# Mutating a minibinder against an SCP2 sterol-binding domain

The target is the SCP2 sterol-binding domain-containing protein from an Acidimicrobiia bacterium.

Target sequence: MPEVAGVAARFLSAEWAERVTEAVRGHPGFGAAVEDIEFSVQFEIDQVPDGAAGRYYLDVADDDASLAIGTLGQADLTVRTDYATAAAISQGTLKIQSAFFGGKLAISGNVAKLLLNQRALDHLADAVSGLEVEY

Starting minibinder sequence: MEREERREELERIKAIILVIAYKAGRELISELRKKTDISEETVEYIADILYDAIQKLKKILKEIIEKILEQ

Here is the predicted structure of the unmutated complex.
Amino acid sequence: MPEVAGVAARFLSAEWAERVTEAVRGHPGFGAAVEDIEFSVQFEIDQVPDGAAGRYYLDVADDDASLAIGTLGQADLTVRTDYATAAAISQGTLKIQSAFFGGKLAISGNVAKLLLNQRALDHLADAVSGLEVEY
Amino acid sequence: MEREERREELERIKAIILVIAYKAGRELISELRKKTDISEETVEYIADILYDAIQKLKKILKEIIEKILEQ
């Protein structure tokens, strides 16, 4: 039967990553915010359930952005966490600062570059806020 | 050095200082867990306090940068 548009994408699936990429690319505020900006984040998520990727990366370059499954060999920074933490943050039941200060996020690399690009990250969050996600 | 290039360098320094502040806050929570029986609810409360303090530091650093750029 039909492939239904608007069906919720499973968190950390390939479909989810594709929908994140589409949402970001279609967001006017994000496009303006990333003009001439380059940064990349490798995510490493432990204890992912079947059907979810444990490795993916955000790559912002060439006035574009994408979220892709796999490993980017030279990311600016790496964020390591587990599925429960990532899902809680995505659902809004755990604040990012609580996860960070509580030691649930291991961050390495060029963290200062992340803070320098906060405006782009704010637009990213807005772009994906309307996605329907299954956990 | 052009004013815009100077601003960019000062913004990089501010970002580095904020990273240090975040790391210090994380170390505080780590030490409290080792030495006391604080709950996860208390950790979340303290994290909010630390986050607010860092946002105030960010504002202070912005004011410092603007003052430097006026000279």
């Amino acid at each position: 039967m039909p492939e239904v548009a608007g069906v919720a994408a499973r968190f950390l699936s390939a479909e989810w990553a594709e929908r994140v990429t589409e949402a970001v690319r279609g967001h006017p505020g994000f496009g303006a915010a990333v003009e001439d900006i380059e940064f990349s984040v490798q995510f490493e998520i432990d204890q992912v359930p079947d059907g979810a990727a444990g490795r993916y990366y955000l790559d912002v370059a060439d006035d574009d952005a994408s979220l892709a499954i796999g490993t980017l060999g030279q990311a600016d920074l790496t964020v390591r966490t587990d599925y429960a933490t990532a899902a809680a943050i995505s659902q809004g039941t755990l604040k990012i600062q609580s996860a960070f200060f509580g030691g649930k996020l291991a961050i390495s690399g060029n963290v200062a570059k992340l803070l320098l690009n906060q405006r782009a990250l704010d637009h990213l969050a807005d772009a994906v806020s309307g996605l329907e996600v299954e956990y | 050095m052009e004013r815009e290039e100077r601003r960019e360098e000062l913004e990089r320094i501010k970002a580095i200082i904020l990273v240090i502040a975040y790391k210090a806050g994380r170390e505080l929570i780590s030490e409290l867990r080792k030495k006391t029986d604080i709950s996860e609810e208390t950790v979340e409360y303290i994290a909010d306090i630390l986050y607010d303090a860092i946002q105030k530091l960010k504002k202070i650093l912005k004011e410092i940068i603007e003052k430097i750029l006026e000279q």

All structures and outcomes here come from computational prediction, and none has been confirmed by experiment.

## Around the target's Phe100 and Phe101

Q: Ala47, on the binder's second helix, rests against the target's Ser98 and Phe101. What does A47S do?

A: It is predicted to be neutral, so the starting design remains the parent sequence. Serine keeps both contacts, suggesting there is room for its hydroxyl. The binder's Arg26 also gains a hydrogen bond to the backbone of target Phe100, without evident benefit.

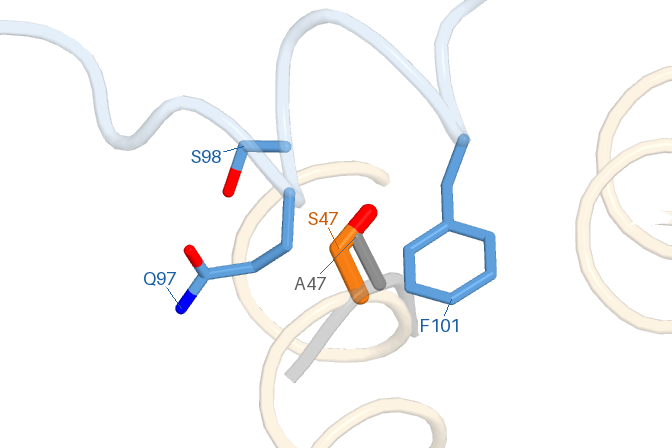
A47S beside target Gln97, Ser98 and Phe101, with the old side chain in gray, the new one in orange and target residues in blue. Throughout, dashed lines are the polar contacts of just the one model drawn; the text goes by what most predictions agree on, which may be fewer bonds.

Q: Arg26, on the binder's first helix, lies against target Phe100 and Phe101 and hydrogen-bonds to the backbone of Leu105. How does R26M fare?

A: Predicted affinity falls, and arginine stays. Methionine still touches both rings but loses the hydrogen bond, so a greasy chain seems to do only part of arginine's job.

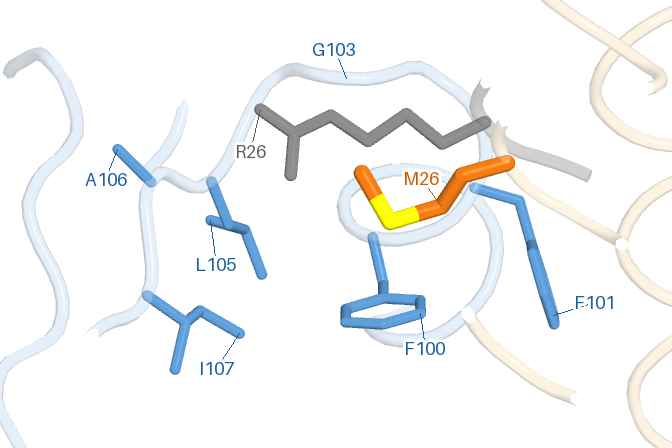
R26M with nearby target residues, including Phe100, Phe101 and Leu105.

Q: A turn along the same helix, Ile29 contacts target Phe101. What happens with I29V?

A: The mutant is expected to be a stronger binder and becomes the parent sequence. Valine, one carbon smaller, still contacts Phe101. It may fit the ring more comfortably, though the contacts alone do not explain the gain.

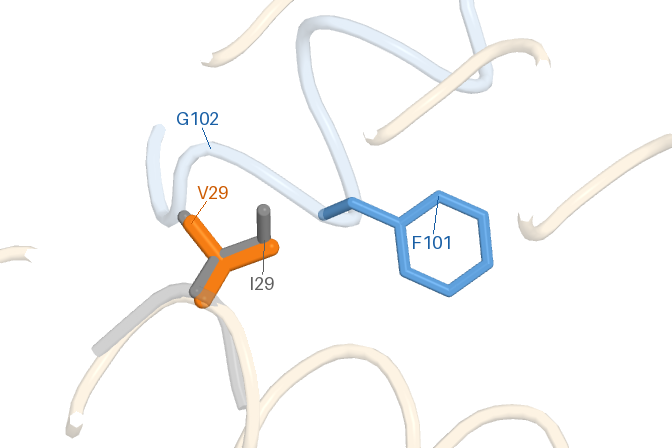
I29V next to target Phe101 and Gly102.

Q: With Val29 in place, the binder's Ala47 still meets target Ser98 and Phe101. What does A47S do in this setting?

A: The mutation is predicted to be tolerated, and it is not adopted. Serine has the same two partners, probably because it takes up little more space than alanine.

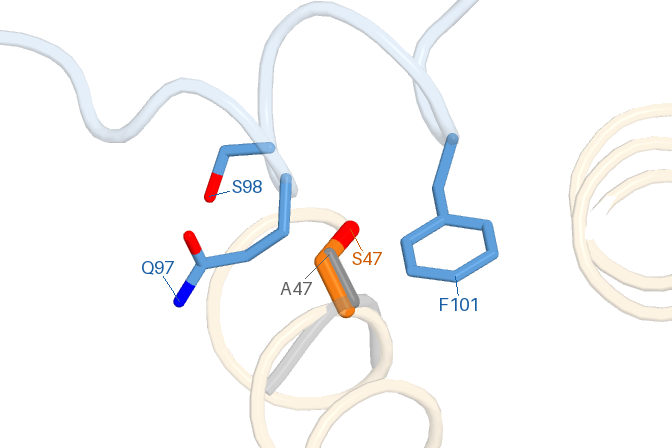
A47S alongside target Gln97, Ser98 and Phe101.

## Near the target's Ser98 and Gly102

Q: Glu44, on the binder's second helix, only grazes target Leu94 and Ser98. What follows from shortening it with E44D?

A: The change is predicted to be strongly deleterious and is dropped. Asp44 hydrogen-bonds to Ser98, but the binder shifts. Its Ala15 leaves target Ala112 and Leu116, and its Val19 leaves Val111, while its Tyr22, Arg26 and Tyr51 pick up target Val111, Phe101 and Phe100, respectively. The cost probably lies in this rearrangement more than in aspartate itself.

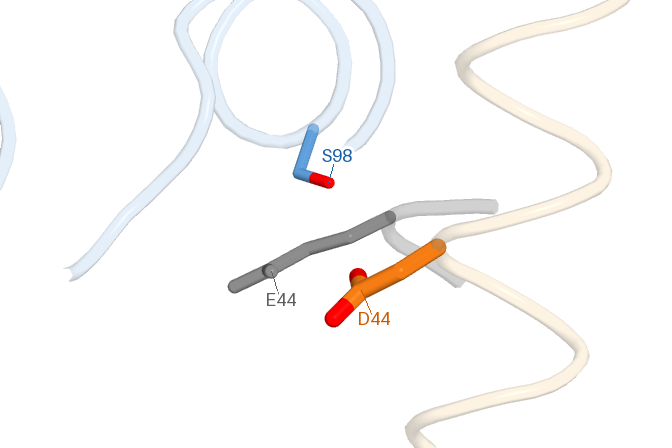
E44D near target Ser98, with the old binder superimposed on the new pose.

Q: Arg33, on the binder's first helix, hydrogen-bonds to the backbone of Gly102 in a target loop. What is the effect of R33K?

A: Predicted affinity holds about level, leaving the parent sequence unchanged. Lysine keeps the positive charge and the bond to Gly102, which would explain the similar result.

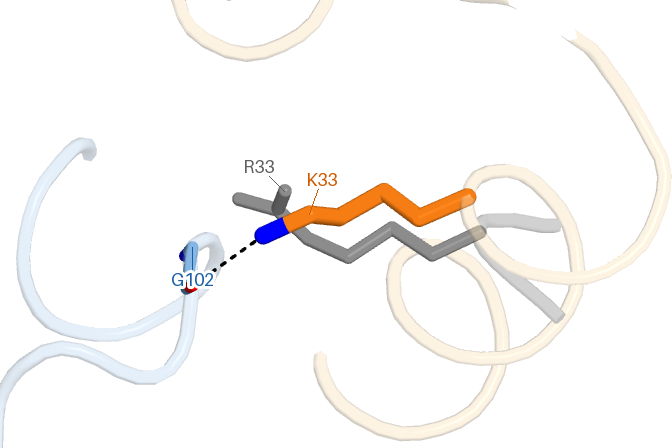
R33K beside target Gly102.

Q: Val43, on the binder's second helix, brushes target Gly102. How does V43I turn out?

A: It is heavily disfavored by the calculation, so valine stays. Isoleucine finds no lasting target contact, and the pose changes. The binder's Ala15 loses target Ala112 and Leu116, and its Arg26 trades Phe100 for Phe101, while its Leu18 reaches target Leu116 and its Tyr22 reaches Val111. The extra carbon may disturb how the binder's helices sit. As in the E44D mutant, a large loss accompanies the displacement of Ala15.

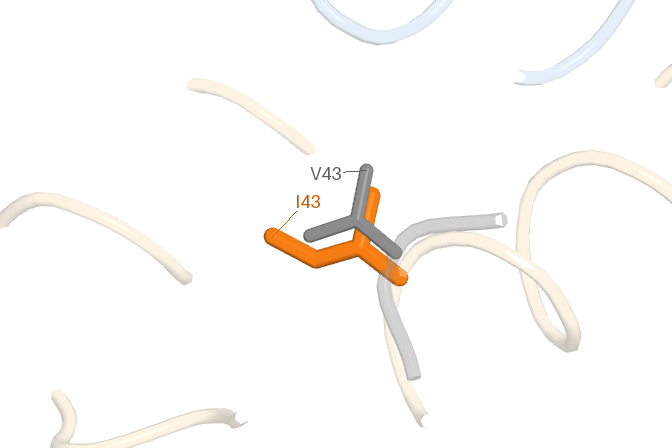
V43I with the old binder superimposed on the new pose and no target residue near enough to draw.

Q: The binder's Arg33 offers a charged hydrogen-bond donor to the backbone of target Gly102. What about an uncharged one, through R33Q?

A: This is predicted to be beneficial, and R33Q joins I29V in the parent sequence. Glutamine keeps the Gly102 bond, while the binder's Arg26 gains packing against target Phe101 and a hydrogen bond to its backbone. Arginine, lysine and glutamine all reach Gly102, so the advantage may come from a shorter, neutral side chain letting Arg26 settle better.

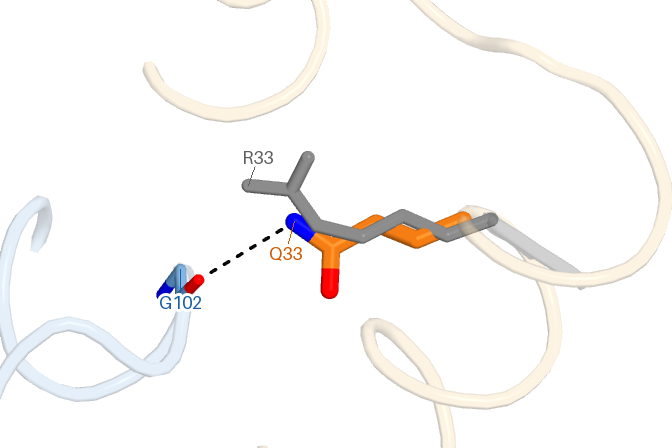
R33Q next to target Gly102.

Q: In the new parent sequence, the binder's Glu44 leans on target Ser98. What does E44D do here?

A: This time it is predicted to be neutral, and glutamate is retained. Aspartate again hydrogen-bonds to Ser98, but the other contacts survive. The two backgrounds differ only at position 33, which suggests that the binder's Gln33 steadies the pose. A mutation's effect can depend heavily on the sequence around it.

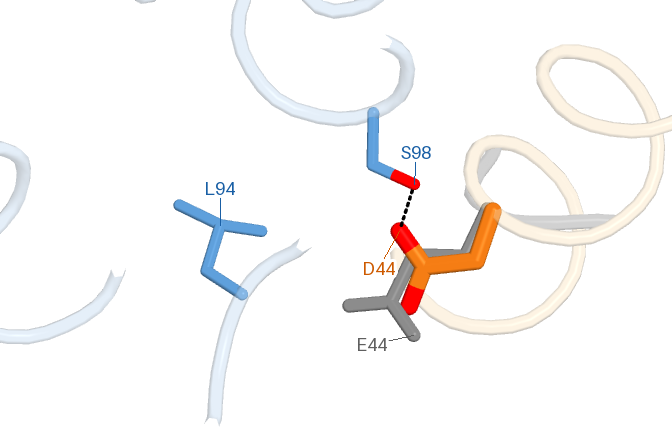
E44D with target Leu94 and Ser98.

Q: The binder's Ala47 now touches target Gln97 as well as Ser98 and Phe101. How does A47S compare?

A: Predicted affinity hardly moves, and alanine stays. Serine keeps Ser98 and Phe101 but not Gln97, and the binder's Asp48 also loses its hydrogen bond to Gln97. Those two links appear to be dispensable in this mutant.

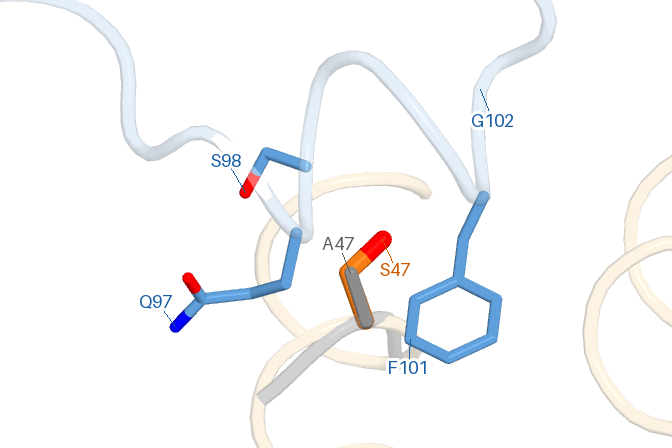
A47S among target Gln97, Ser98, Phe101 and Gly102.

## The edge of the interface and beyond

Q: Ile20, on the binder's first helix, has no consistent contact with the target. What does adding a charge with I20E do?

A: It is predicted to be tolerated but is not carried forward. Glutamate does not engage the target either, which likely explains why so large a chemical change matters little. Its effect on the binder's own stability is a separate question.

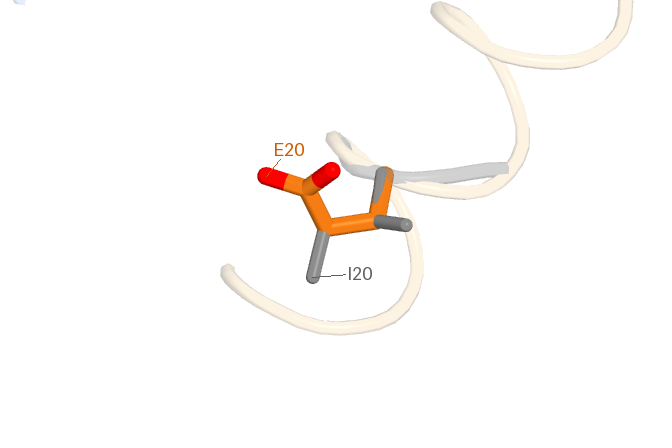
I20E, with no target residue close enough to show.

Q: Arg6, early in that helix, also lacks a regular target partner. What comes of R6M?

A: The mutant is expected to be neither a stronger nor a weaker binder, so the parent sequence stands. Methionine makes no persistent contact, apparently having no target surface to bury itself against.

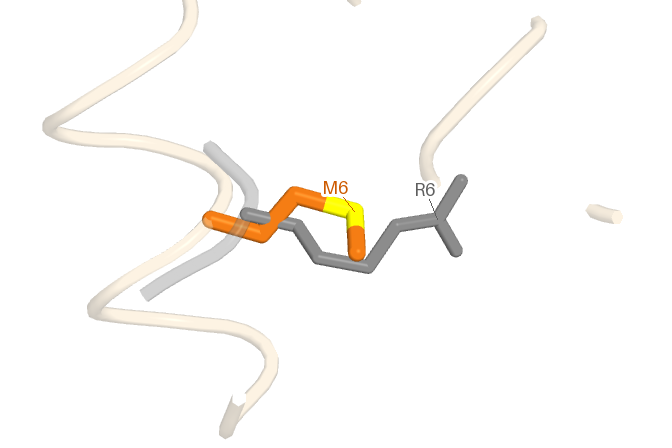
R6M, with no target residue in drawing range.

Q: The binder's Glu11 lightly touches target Leu116. What happens when E11I makes it hydrophobic?

A: The swap is predicted to be neutral and is left out. Isoleucine suits a leucine neighbor chemically, but the contact remains glancing, probably too slight to matter.

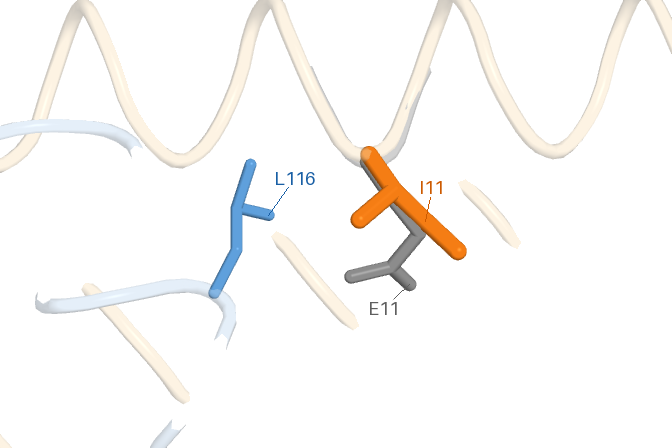
E11I near target Leu116.

Q: Gln71, at the binder's C terminus, has no stable contact with the target. How does Q71N fare?

A: The calculation neither favors nor disfavors it, and glutamine stays. Asparagine carries the same amide on a shorter chain and likewise finds no partner, so the interface presumably notices little.

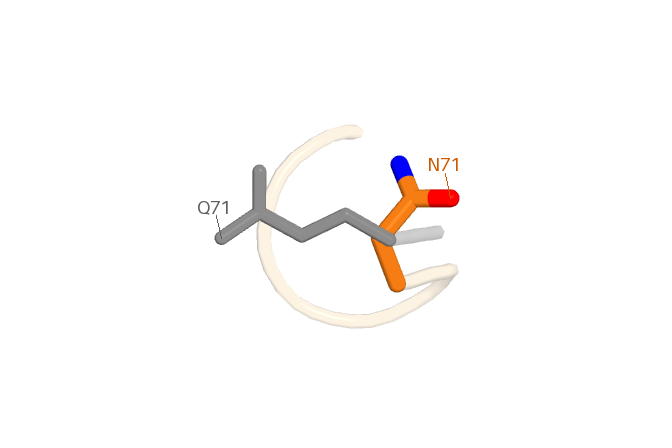
Q71N, with no target residue near enough to appear.

Q: Next door, Glu70 ends the binder's second helix without engaging the target. What does E70N change?

A: Predicted affinity is essentially the same, and the mutation is not kept. Asparagine also makes no lasting contact, suggesting that the charge here contributes little to the interface.

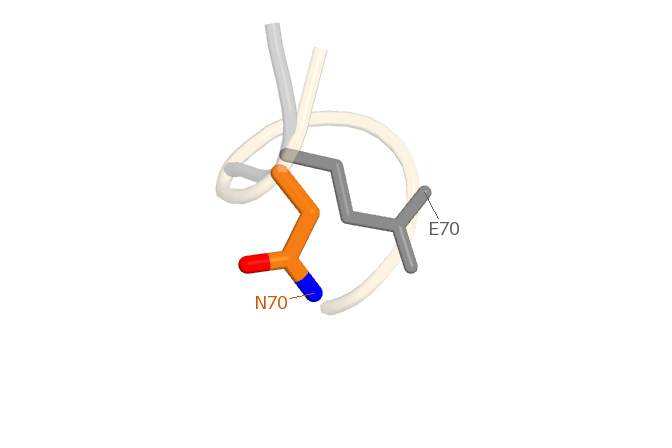
E70N, with no target residue close enough to include.

## The target's stretch from Phe100 to Lys104

Q: The binder's Arg26 now lies across target Phe100, Phe101 and Gly103 and hydrogen-bonds to the Phe101 backbone. What does R26N do?

A: The mutation is predicted to be damaging and is discarded. Asparagine touches Phe100 and bonds to its backbone but gives up Phe101 and Gly103, and the binder's Gln33 loses its bond to target Gly102. Together with R26M, this suggests that the site rewards both length and a polar tip. Methionine and asparagine each supply only one.

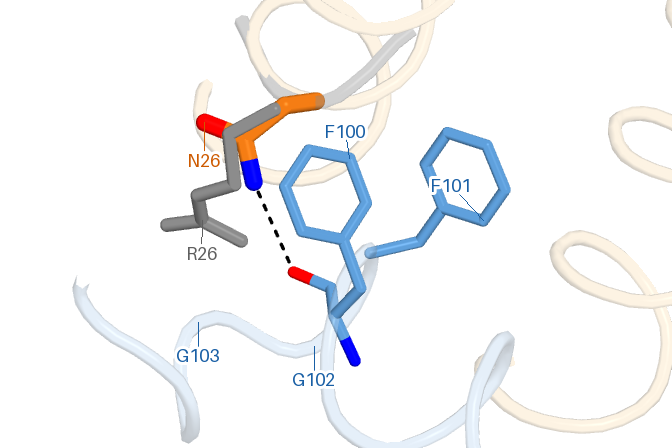
R26N facing target Phe100, Phe101, Gly102 and Gly103.

Q: Glu40, on the binder's second helix, forms a salt bridge with target Lys104. What is the result of E40Y?

A: Tyrosine is predicted to be tolerated, with no change to the parent sequence. It only skims Lys104, and the salt bridge is gone. That pair may be worth little, as is common where water competes for the charges.

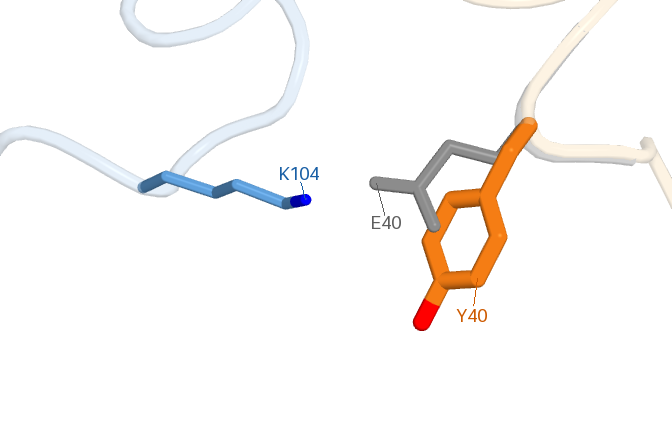
E40Y beside target Lys104.

Q: Further along that helix, Leu50 presses on target Phe101. How does L50M do?

A: The mutant is expected to bind about as well, and leucine remains. Methionine maintains the contact, plausibly because it is similar in size and also hydrophobic.

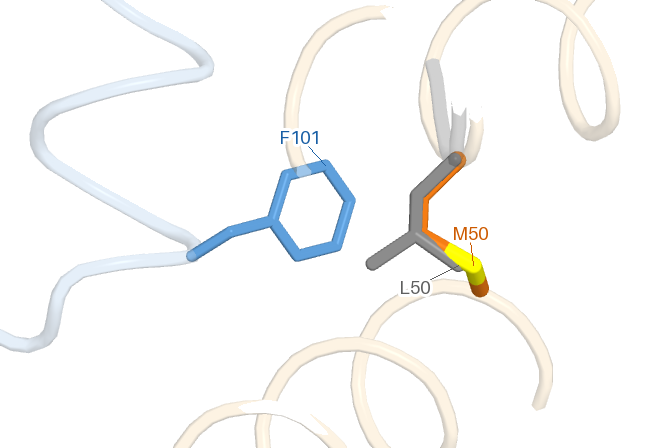
L50M against target Phe101.

Q: The binder's Val29 meets target Phe101 from the first helix. What does lengthening it with V29M do?

A: The effect is predicted to be neutral, so valine is kept. Methionine also contacts Phe101, making small size alone an unlikely reason for valine's edge over isoleucine. Perhaps flexible methionine adapts where branched isoleucine cannot, although the two are tested in different backgrounds.

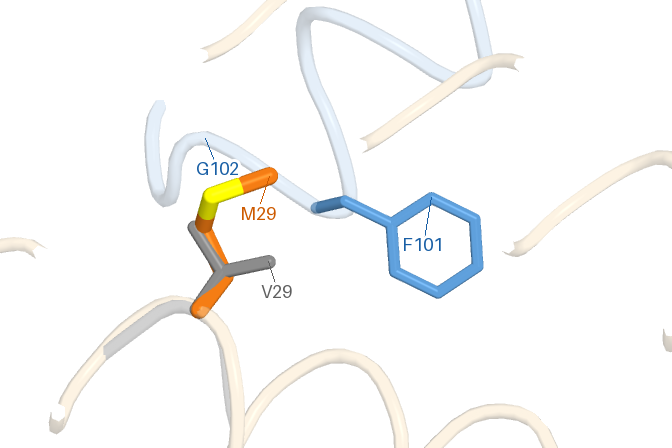
V29M near target Phe101 and Gly102.

## The interface as a whole

The best design carries I29V and R33Q and is expected to be a stronger binder than the starting one. Its interface is predicted with confidence.

Final sequence: MEREERREELERIKAIILVIAYKAGRELVSELQKKTDISEETVEYIADILYDAIQKLKKILKEIIEKILEQ

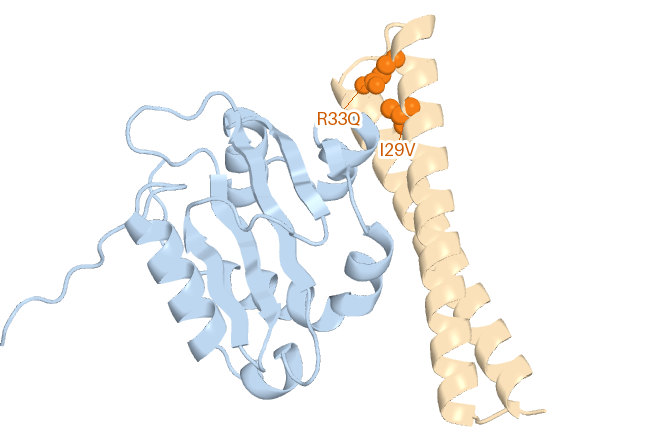
The final complex, with the target in pale blue, the binder in pale orange and the side chains changed by I29V and R33Q as orange spheres.

The predictions favor a binder that surrounds the target's Phe101, here with Tyr22, Arg26 and Val29 from one helix and Ala47 and Leu50 from the other. Binder position 26 does best with arginine, which spans both target phenylalanines and also donates a backbone hydrogen bond. Position 29 prefers valine to isoleucine and accepts methionine. Position 47 takes a small alanine or serine, and position 50 a hydrophobic leucine or methionine. At position 33, neutral glutamine is the favored partner for the backbone of target Gly102.

A second hydrophobic patch, the target's Val111, Ala112 and Leu116, is covered by the binder's Ala15 and Val19. Neither is mutated directly, but both large predicted losses involve Ala15 leaving that patch, so it looks worth preserving. The binder's Asp48 and Tyr51 add contacts around target Lys95 and Gln97, though their side-chain preferences are untested.

The predictions argue against replacing the binder's Arg26 with methionine or asparagine, enlarging Val43 to isoleucine, or shortening Glu44 while position 33 is still arginine. They give little weight to the salt bridge with target Lys104 or to the mutations tried away from the interface.